# Side-chain changes in a minibinder against a plasmid maintenance system killer protein

The binding site on the plasmid maintenance system killer protein from Pseudomonadota is largely helical, with basic and acidic side chains lying close to small nonpolar surfaces. A binder must cover those surfaces while compensating the charged groups for any water it displaces. The designs examined here are variants of a 76-residue minibinder. All structures and outcomes are model predictions, and none comes from experiment.

Target sequence: MIKTFKNKDLQSLWETGKSKIDSRLQQRIIRRLDTLDAASQVSDINVPGYNFHMLKGFTPNRYTVHINGPWCITFEFKDGHVYHVDLEQYH

Starting binder sequence: NDNRVATDAEIQAALDKMTPEQRALAKRAIEAMRAHGVYLSALTVAEHEDNPKMMFAQILRMAKRKLGIDFRLPGQ

Co-folded model of the target and the binder:
């Protein structure tokens, strides 16, 4: 289950269905958040097209999934739960 | 086409990979969603077609998000 967010607009989208996030991204974000929340092990998040992988240099381990263009969702995963979910631009 | 509705054949193929209990509950959730004009997309089916546990979870989550109905297996 998703337990915490770093990004308030992402949290608002998840909890209320409303957000200031670009409307063209919101459905892609919702599908990815649904996948995060449903996962029981981190490999469940390795969905075709998500480019799921671990980011180097983080303690605890931090992962990313691609949304569209430069946008990614990043998160930590522990014991079937997802923490510190964030929306980031990749460069 | 990402926006198209999944066909009955695509939905049945996904259901056939589930346990009998999961299949029965997922069918009820799909039927309830259809009764409210909510349809499973071909993209959702394709994303999880090789992970029936995740496909089952996504169907139930969609029903909860769209209808407010919390479908659960017995004993949950």
């Amino acid at each position: 289950m998703i337990k915490t967010f770093k990004n308030k607009d992402l949290q608002s989208l998840w909890e209320t269905g409303k957000s200031k996030i670009d409307s063209r991204l919101q459905q892609r974000i919702i599908r990815r958040l649904d996948t995060l929340d449903a996962a029981s092990q981190v490999s469940d998040i390795n969905v075709p097209g998500y480019n799921f992988h671990m980011l180097k240099g983080f303690t605890p381990n931090r992962y990313t999934v691609h949304i569209n263009g430069p946008w990614c969702i990043t998160f930590e995963f522990k014991d079937g739960h997802v923490y510190h979910v964030d929306l980031e631009q990749y460069h | 086409n990402d926006n198209r509705v999944a066909t009955d054949a695509e939905i049945q193929a996904a259901l056939d990979k589930m346990t009998p209990e999961q299949r029965a509950l997922a069918k009820r959730a799909i039927e309830a969603m259809r009764a409210h004009g909510v349809y499973l997309s071909a993209l959702t089916v394709a994303e999880h077609e090789d992970n029936p546990k995740m496909m089952f979870a996504q169907i139930l989550r969609m029903a909860k998000r769209k209808l407010g109905i919390d479908f659960r297996l017995p004993g949950q």

Each round is compared with the parent, meaning the best design up to that point. All changes are made in the binder.

## Helix 4 and the target's acidic face

In round 1, the binder is altered by R61K/M62I, and its predicted grip on the target tightens. Both positions lie in helix 4. Arg61 rests against target Asp37 and Ala38 and forms a salt bridge with the aspartate. Lys61 keeps these interactions and also reaches target Asp34, while neither methionine nor isoleucine at position 62 makes a steady contact. The slimmer lysine may fit better between the acidic residues, but the effects of the two changes cannot be separated. Both are carried forward.

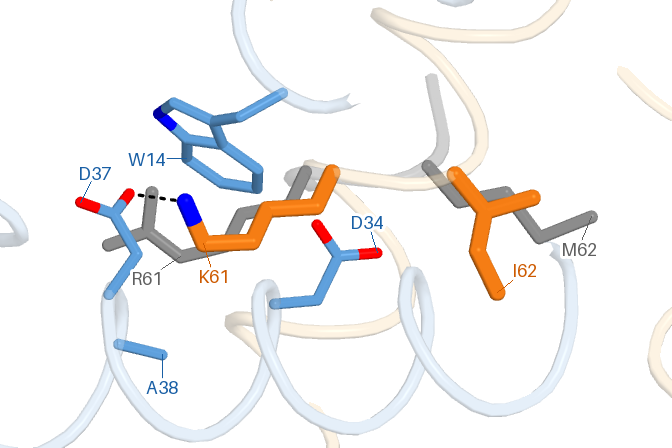
R61K/M62I, with old side chains in gray, new ones in orange, and target Trp14, Asp34, Asp37 and Ala38 in blue. Each close-up shows one of several predicted models, with close polar atoms joined by dashes; the discussion ignores those that don't recur across predictions.

In round 2, Q58R/K61Y is expected to weaken binding greatly. In the parent, Gln58 of helix 4 lies against target Asp34 and hydrogen-bonds to target Thr35, while Lys61 pairs with target Asp37. The variant cannot be placed reliably on the target, so its contacts are unknown. Tyrosine removes a positive charge and arginine lengthens the side chain at position 58, and either could disturb the fit. The parent is retained.

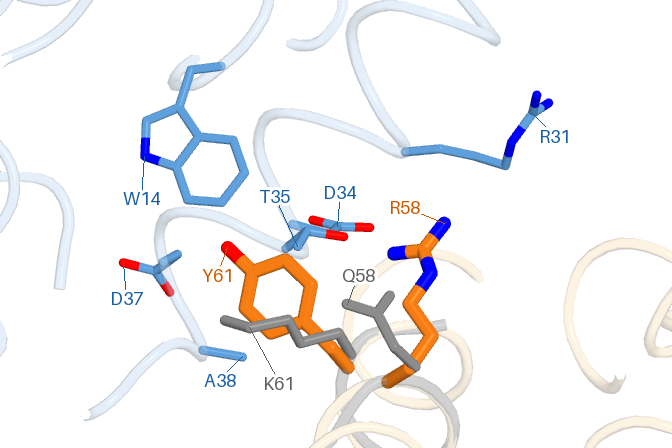
Q58R/K61Y overlaid on the parent's pose, near target Asp34, Thr35, Asp37 and Ala38.

For M54N, in round 3, the predicted binding outlook is strongly negative. Met54, early in helix 4, lies across target Thr35, Ala38 and Asp44. Asparagine is shorter and more polar, and probably cannot cover the same surface or repay the cost of shedding water. No dependable bound arrangement emerges, and methionine stays.

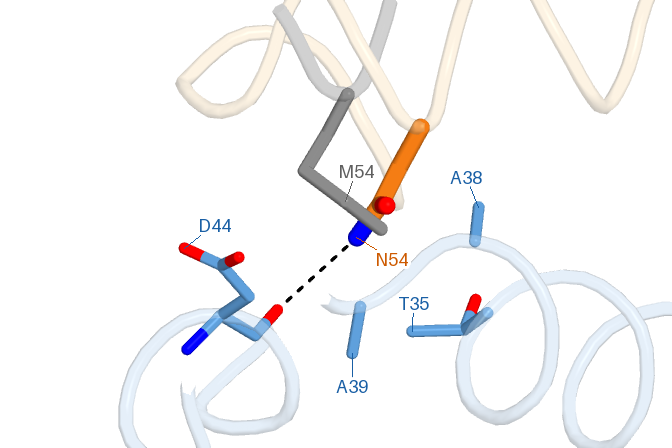
M54N beside target Thr35, Ala38, Ala39 and Asp44.

In round 4, K61R/R65E likely disfavors complex formation, by a wide predicted margin. Arg65 of helix 4 touches target Ile30 and forms a salt bridge with target Asp34. The variant's placement is uncertain, but a glutamate here would bring like charges together. This reversal is a more plausible cause than the return to the starting arginine at position 61, although the round isolates neither. Both changes are dropped.

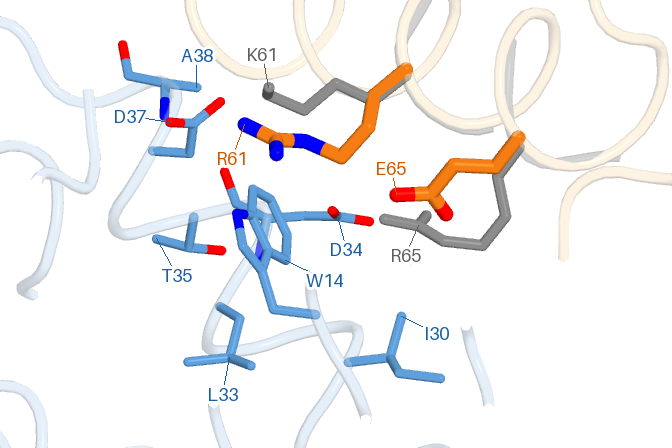
K61R/R65E overlaid on the parent's pose, near target Trp14, Ile30, Asp34 and Asp37.

If K53D/M54Y is applied, as in round 5, predicted binding falls steeply. The parent's Lys53, in helix 4, donates a hydrogen bond to target Ser40, and Met54 covers the adjoining surface around target Ala38. The variant has no well-defined position on the target. Aspartate cannot act as the same donor and may be repelled by target Asp44, while a rigid tyrosine ring may fit poorly in place of a flexible methionine. Neither is kept.

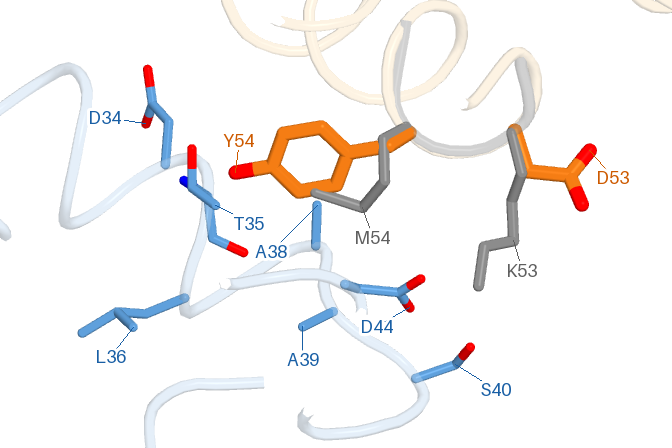
K53D/M54Y overlaid on the parent's pose, near target Thr35, Ala38, Ser40 and Asp44.

With M54W alone, in round 6, modelled binding weakens sharply. Methionine's contacts with target Thr35, Ala38 and Asp44 give way to a complex too uncertain to interpret. Tryptophan offers ample nonpolar surface, so hydrophobicity alone appears insufficient. Taken with the asparagine result, this suggests that the site suits methionine's narrow, flexible shape, and Met54 remains.

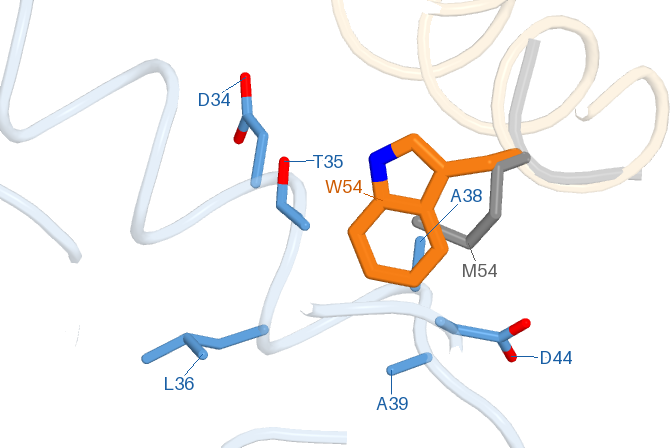
M54W overlaid on the parent's pose, near target Thr35, Ala38, Ala39 and Asp44.

Round 7 alters the binder by R65P, and its predicted grip is greatly loosened. Proline cannot reproduce the arginine's salt bridge to target Asp34 and is unlikely to reach target Ile30. It also lacks a backbone amide hydrogen and may distort helix 4. The variant finds no reliable docking position and is set aside.

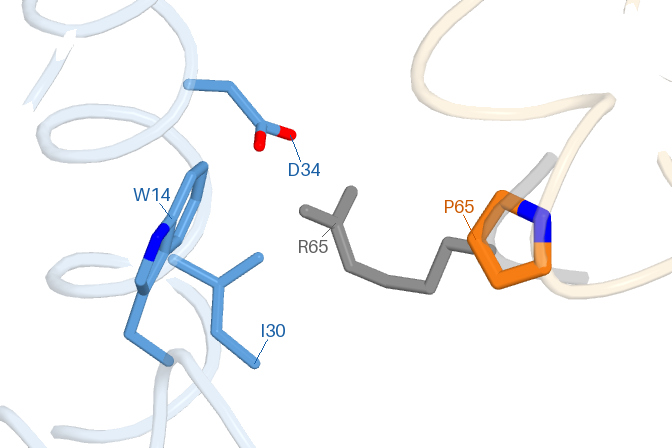
R65P overlaid on the parent's pose, near target Trp14, Ile30 and Asp34.

## Helix 3 and the loop beside target Arg31

In round 8, E47M is expected to weaken binding. Glu47, in helix 3, forms a salt bridge with target Arg31 and lies against target Val47 and Tyr50. Methionine still touches the arginine and valine but gives up the charge pair and the tyrosine contact. Binder Gln58 also loses its hold on target Asp34 and Thr35. Nonpolar contact seems a poor substitute for the carboxylate, and Glu47 is retained.

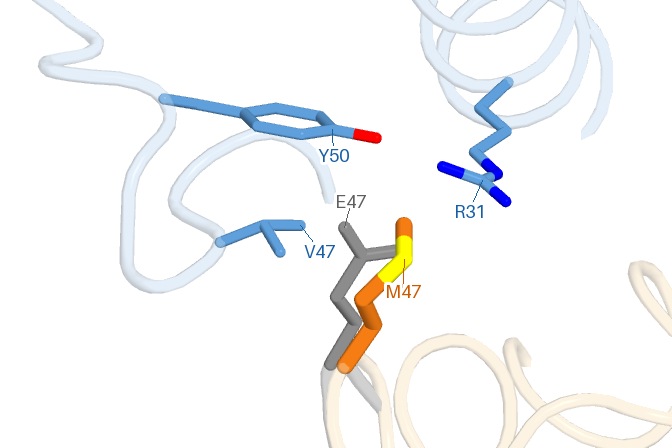
E47M beside target Arg31, Val47 and Tyr50.

For S41N, in round 9, the predicted binding outlook is strongly positive. Ser41 sits in a loop and has no persistent contact with the target, whereas the longer asparagine reaches target Arg31. Elsewhere, binder Leu43 meets the same arginine, Glu47 gains a hydrogen bond to target Tyr50, and Gln58 touches target Ala38. In exchange, binder Asn51 loses a hydrogen bond to target Asp44, and Lys61 loses its contact with target Asp34 and its salt bridge to target Asp37. The benefit may therefore reflect a resettling of the whole interface. This variant becomes the parent.

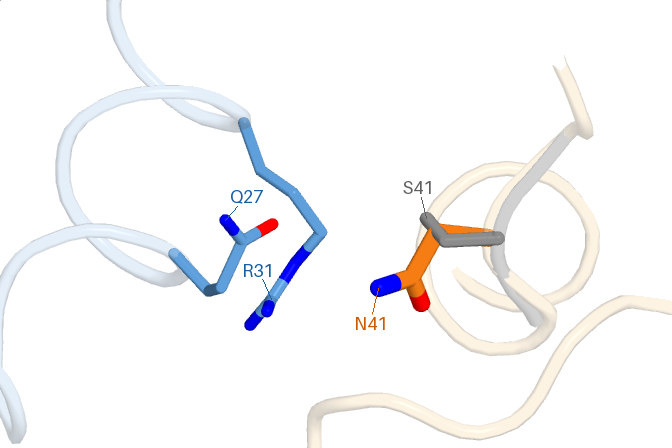
S41N beside target Gln27 and Arg31, with the earlier binder overlaid on the variant's pose.

## Helix 4 along target Trp14, Asp34 and Ala38

In round 10, N51H/R65I is predicted to disfavor complex formation strongly. The binder's loop residue Asn51 only grazes target Asp44, whereas Arg65 now lies against target Trp14 while pairing with target Asp34. The variant's contacts cannot be assigned. Loss of the arginine's charge and reach is the likelier explanation, though histidine may contribute, and both changes are discarded.

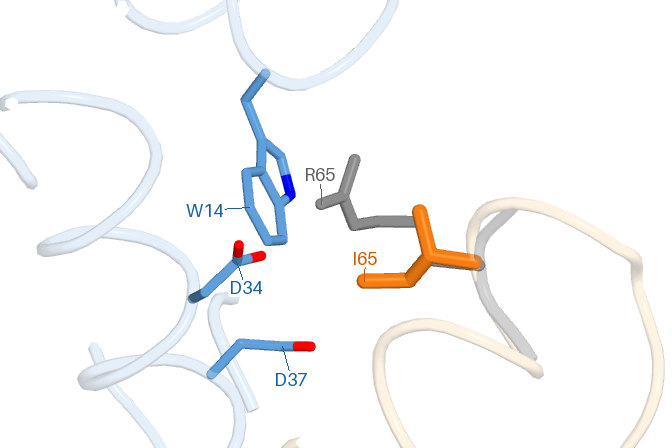
R65I overlaid on the parent's pose, near target Trp14, Asp34 and Asp37.

If A57L/R65K is applied, as in round 11, predicted binding goes down. Position 57 in helix 4 makes only marginal contact with target Ala38, as either alanine or leucine. Lys65 stays against target Trp14 and hydrogen-bonds to its backbone, but the salt bridge to target Asp34 disappears, as does the contact between Gln58 and target Ala38. Positive charge may help preserve the bound arrangement without matching arginine's broad guanidinium group, although an effect of Leu57 cannot be excluded. The parent stands.

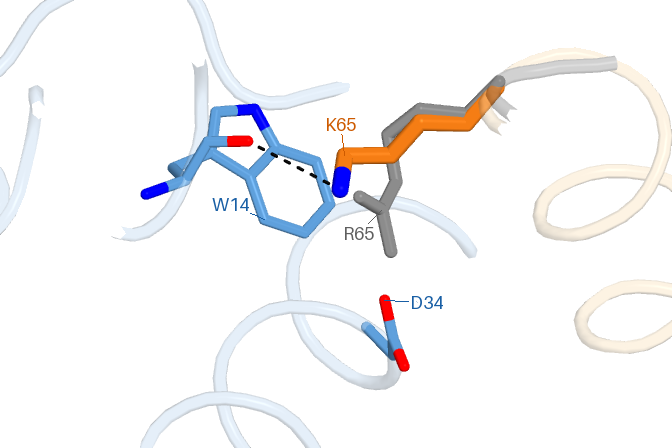
R65K beside target Trp14 and Asp34.

With R65W, in round 12, computed binding weakens severely. An indole ring could in principle stack on target Trp14, but it cannot replace the salt bridge to target Asp34. No convincing complex is obtained, and the change is rejected.

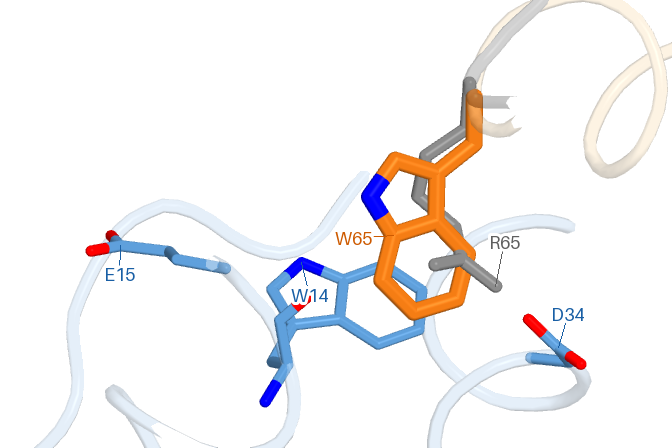
R65W overlaid on the parent's pose, near target Trp14, Glu15 and Asp34.

In round 13, the binder is altered by R65L, which leaves its predicted grip far looser. The arginine's contacts with target Trp14 and Asp34 again give way to an ill-defined complex. Because leucine suits helices well, missing charge and length are a more likely cause than damage to helix 4. Arginine is kept.

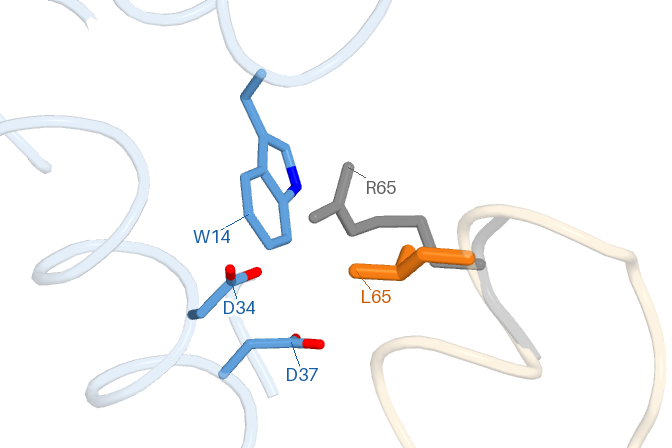
R65L overlaid on the parent's pose, near target Trp14, Asp34 and Asp37.

In round 14, R65Y is expected to weaken binding greatly. Tyrosine offers a ring for target Trp14 and a hydroxyl for target Asp34, yet the variant cannot be positioned with confidence. A neutral hydrogen-bond donor apparently does not replace the charge pair, and the parent is unchanged.

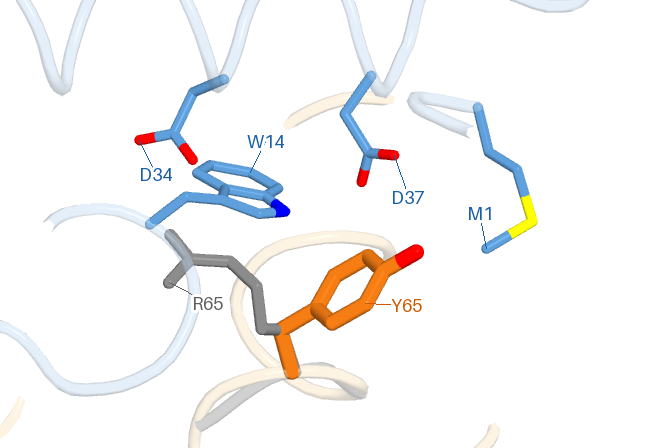
R65Y overlaid on the parent's pose, near target Met1, Trp14, Asp34 and Asp37.

For Q58I, in round 15, the predicted binding outlook is positive. In the current parent, Gln58 touches target Asp34 and Ala38 without hydrogen-bonding to either. Isoleucine instead lies against target Thr35 and Ala38, whose methyl groups plausibly suit a nonpolar partner. Farther away, binder Asp2 gains a salt bridge to target Arg31, His48 meets target Val47, and Arg65 hydrogen-bonds to the backbone of target Trp14. Ile58 is carried forward.

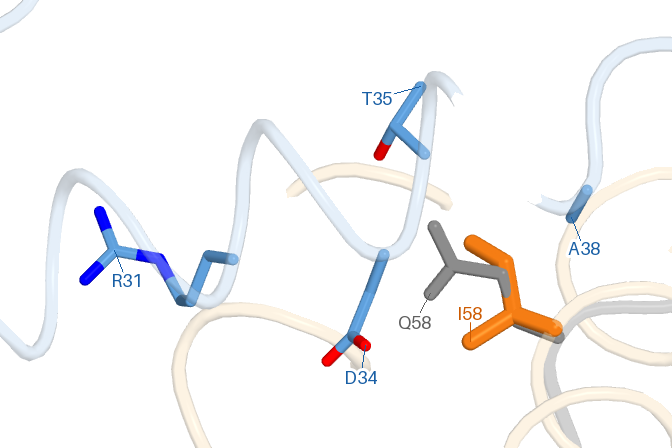
Q58I beside target Arg31, Asp34, Thr35 and Ala38.

## Charged positions around target Arg28, Arg31 and Asp37

In round 16, T44D/K61R likely disfavors complex formation, and the predicted loss is large. Thr44 of helix 3 only brushes target Arg31, whereas the new aspartate forms a salt bridge with it. Arg61 pairs with target Asp37 and trades lysine's contact with target Ala38 for target Trp14 and Asp34, and binder Asn51 regains its hydrogen bond to target Asp44. These gains do not explain the result. However, binder Asp2 loses its salt bridge to target Arg31 and its packing against target Arg28, and Asn41 also parts from target Arg31. The added carboxylate may compete with that arginine's existing partners, but neither change is tested alone. Both are dropped.

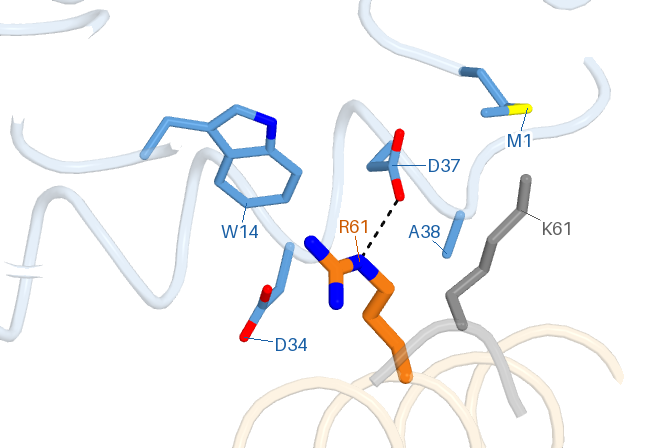
K61R beside target Trp14, Asp34, Asp37 and Ala38.

If E47V is applied, as in round 17, binding is predicted to decline. The binder's valine keeps the contact with target Val47 but loses glutamate's salt bridge to target Arg31, along with its packing and hydrogen bond to target Tyr50. As with methionine, a nonpolar side chain appears to serve only part of this mixed surface. Glu47 stays.

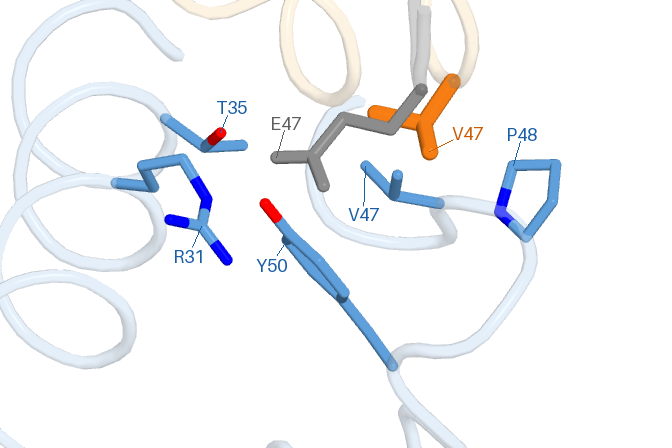
E47V beside target Arg31, Val47, Pro48 and Tyr50.

With D2E/E49R, in round 18, predicted binding holds about steady. Both positions lie in loops. Glu2, like Asp2, rests against target Arg28 and forms salt bridges with target Arg28 and Arg31, suggesting that either length of acidic side chain is tolerated. Position 49 makes no lasting target contact with either charge. The parent is retained.

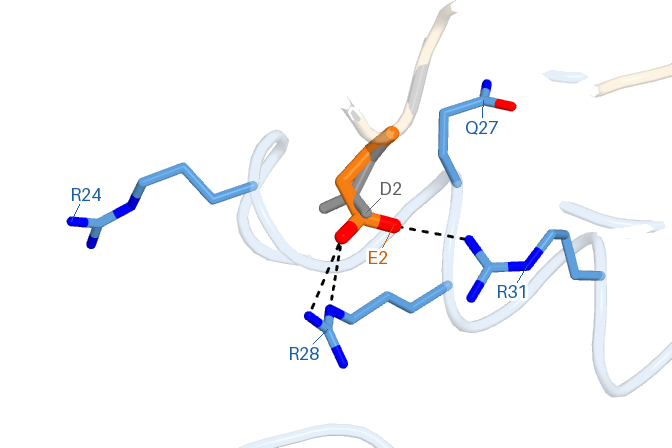
D2E beside target Arg24, Gln27, Arg28 and Arg31.

## The interface as a whole

The best design overall is the round 15 variant, which carries S41N/Q58I/R61K/M62I and is predicted to bind far better than the starting binder.

Final binder sequence: NDNRVATDAEIQAALDKMTPEQRALAKRAIEAMRAHGVYLNALTVAEHEDNPKMMFAIILKIAKRKLGIDFRLPGQ

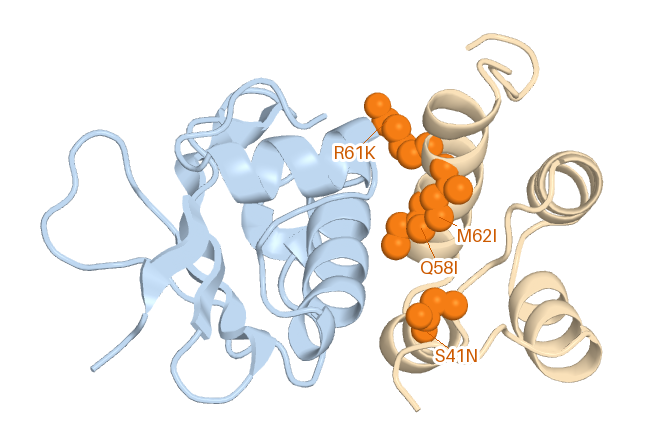
The final complex, with the target in pale blue, the binder in pale orange, and side chains that differ from the start as orange spheres.

The predictions favor a binder with a closely fitted nonpolar center between two oppositely charged regions. At the center, Met54 and Ile58 cover target Thr35 and Ala38. On the target's acidic side, Arg65 pairs with Asp34 and engages Trp14. Binder Lys61 lies against target Asp37 and Ala38, and Ile62 against target Asp34, although their benefit is seen only as a pair. On the basic side, an acidic residue at binder position 2 pairs with target Arg28 and Arg31, Asn41 and Leu43 lie against the latter, and Glu47 links it to target Tyr50.

The predictions disfavor a short polar or bulky aromatic residue at position 54, a nonpolar residue at position 47, and every tested variant lacking Arg65, with the lysine-bearing one losing least. They also caution against adding salt bridges at the expense of the contacts already surrounding target Arg31.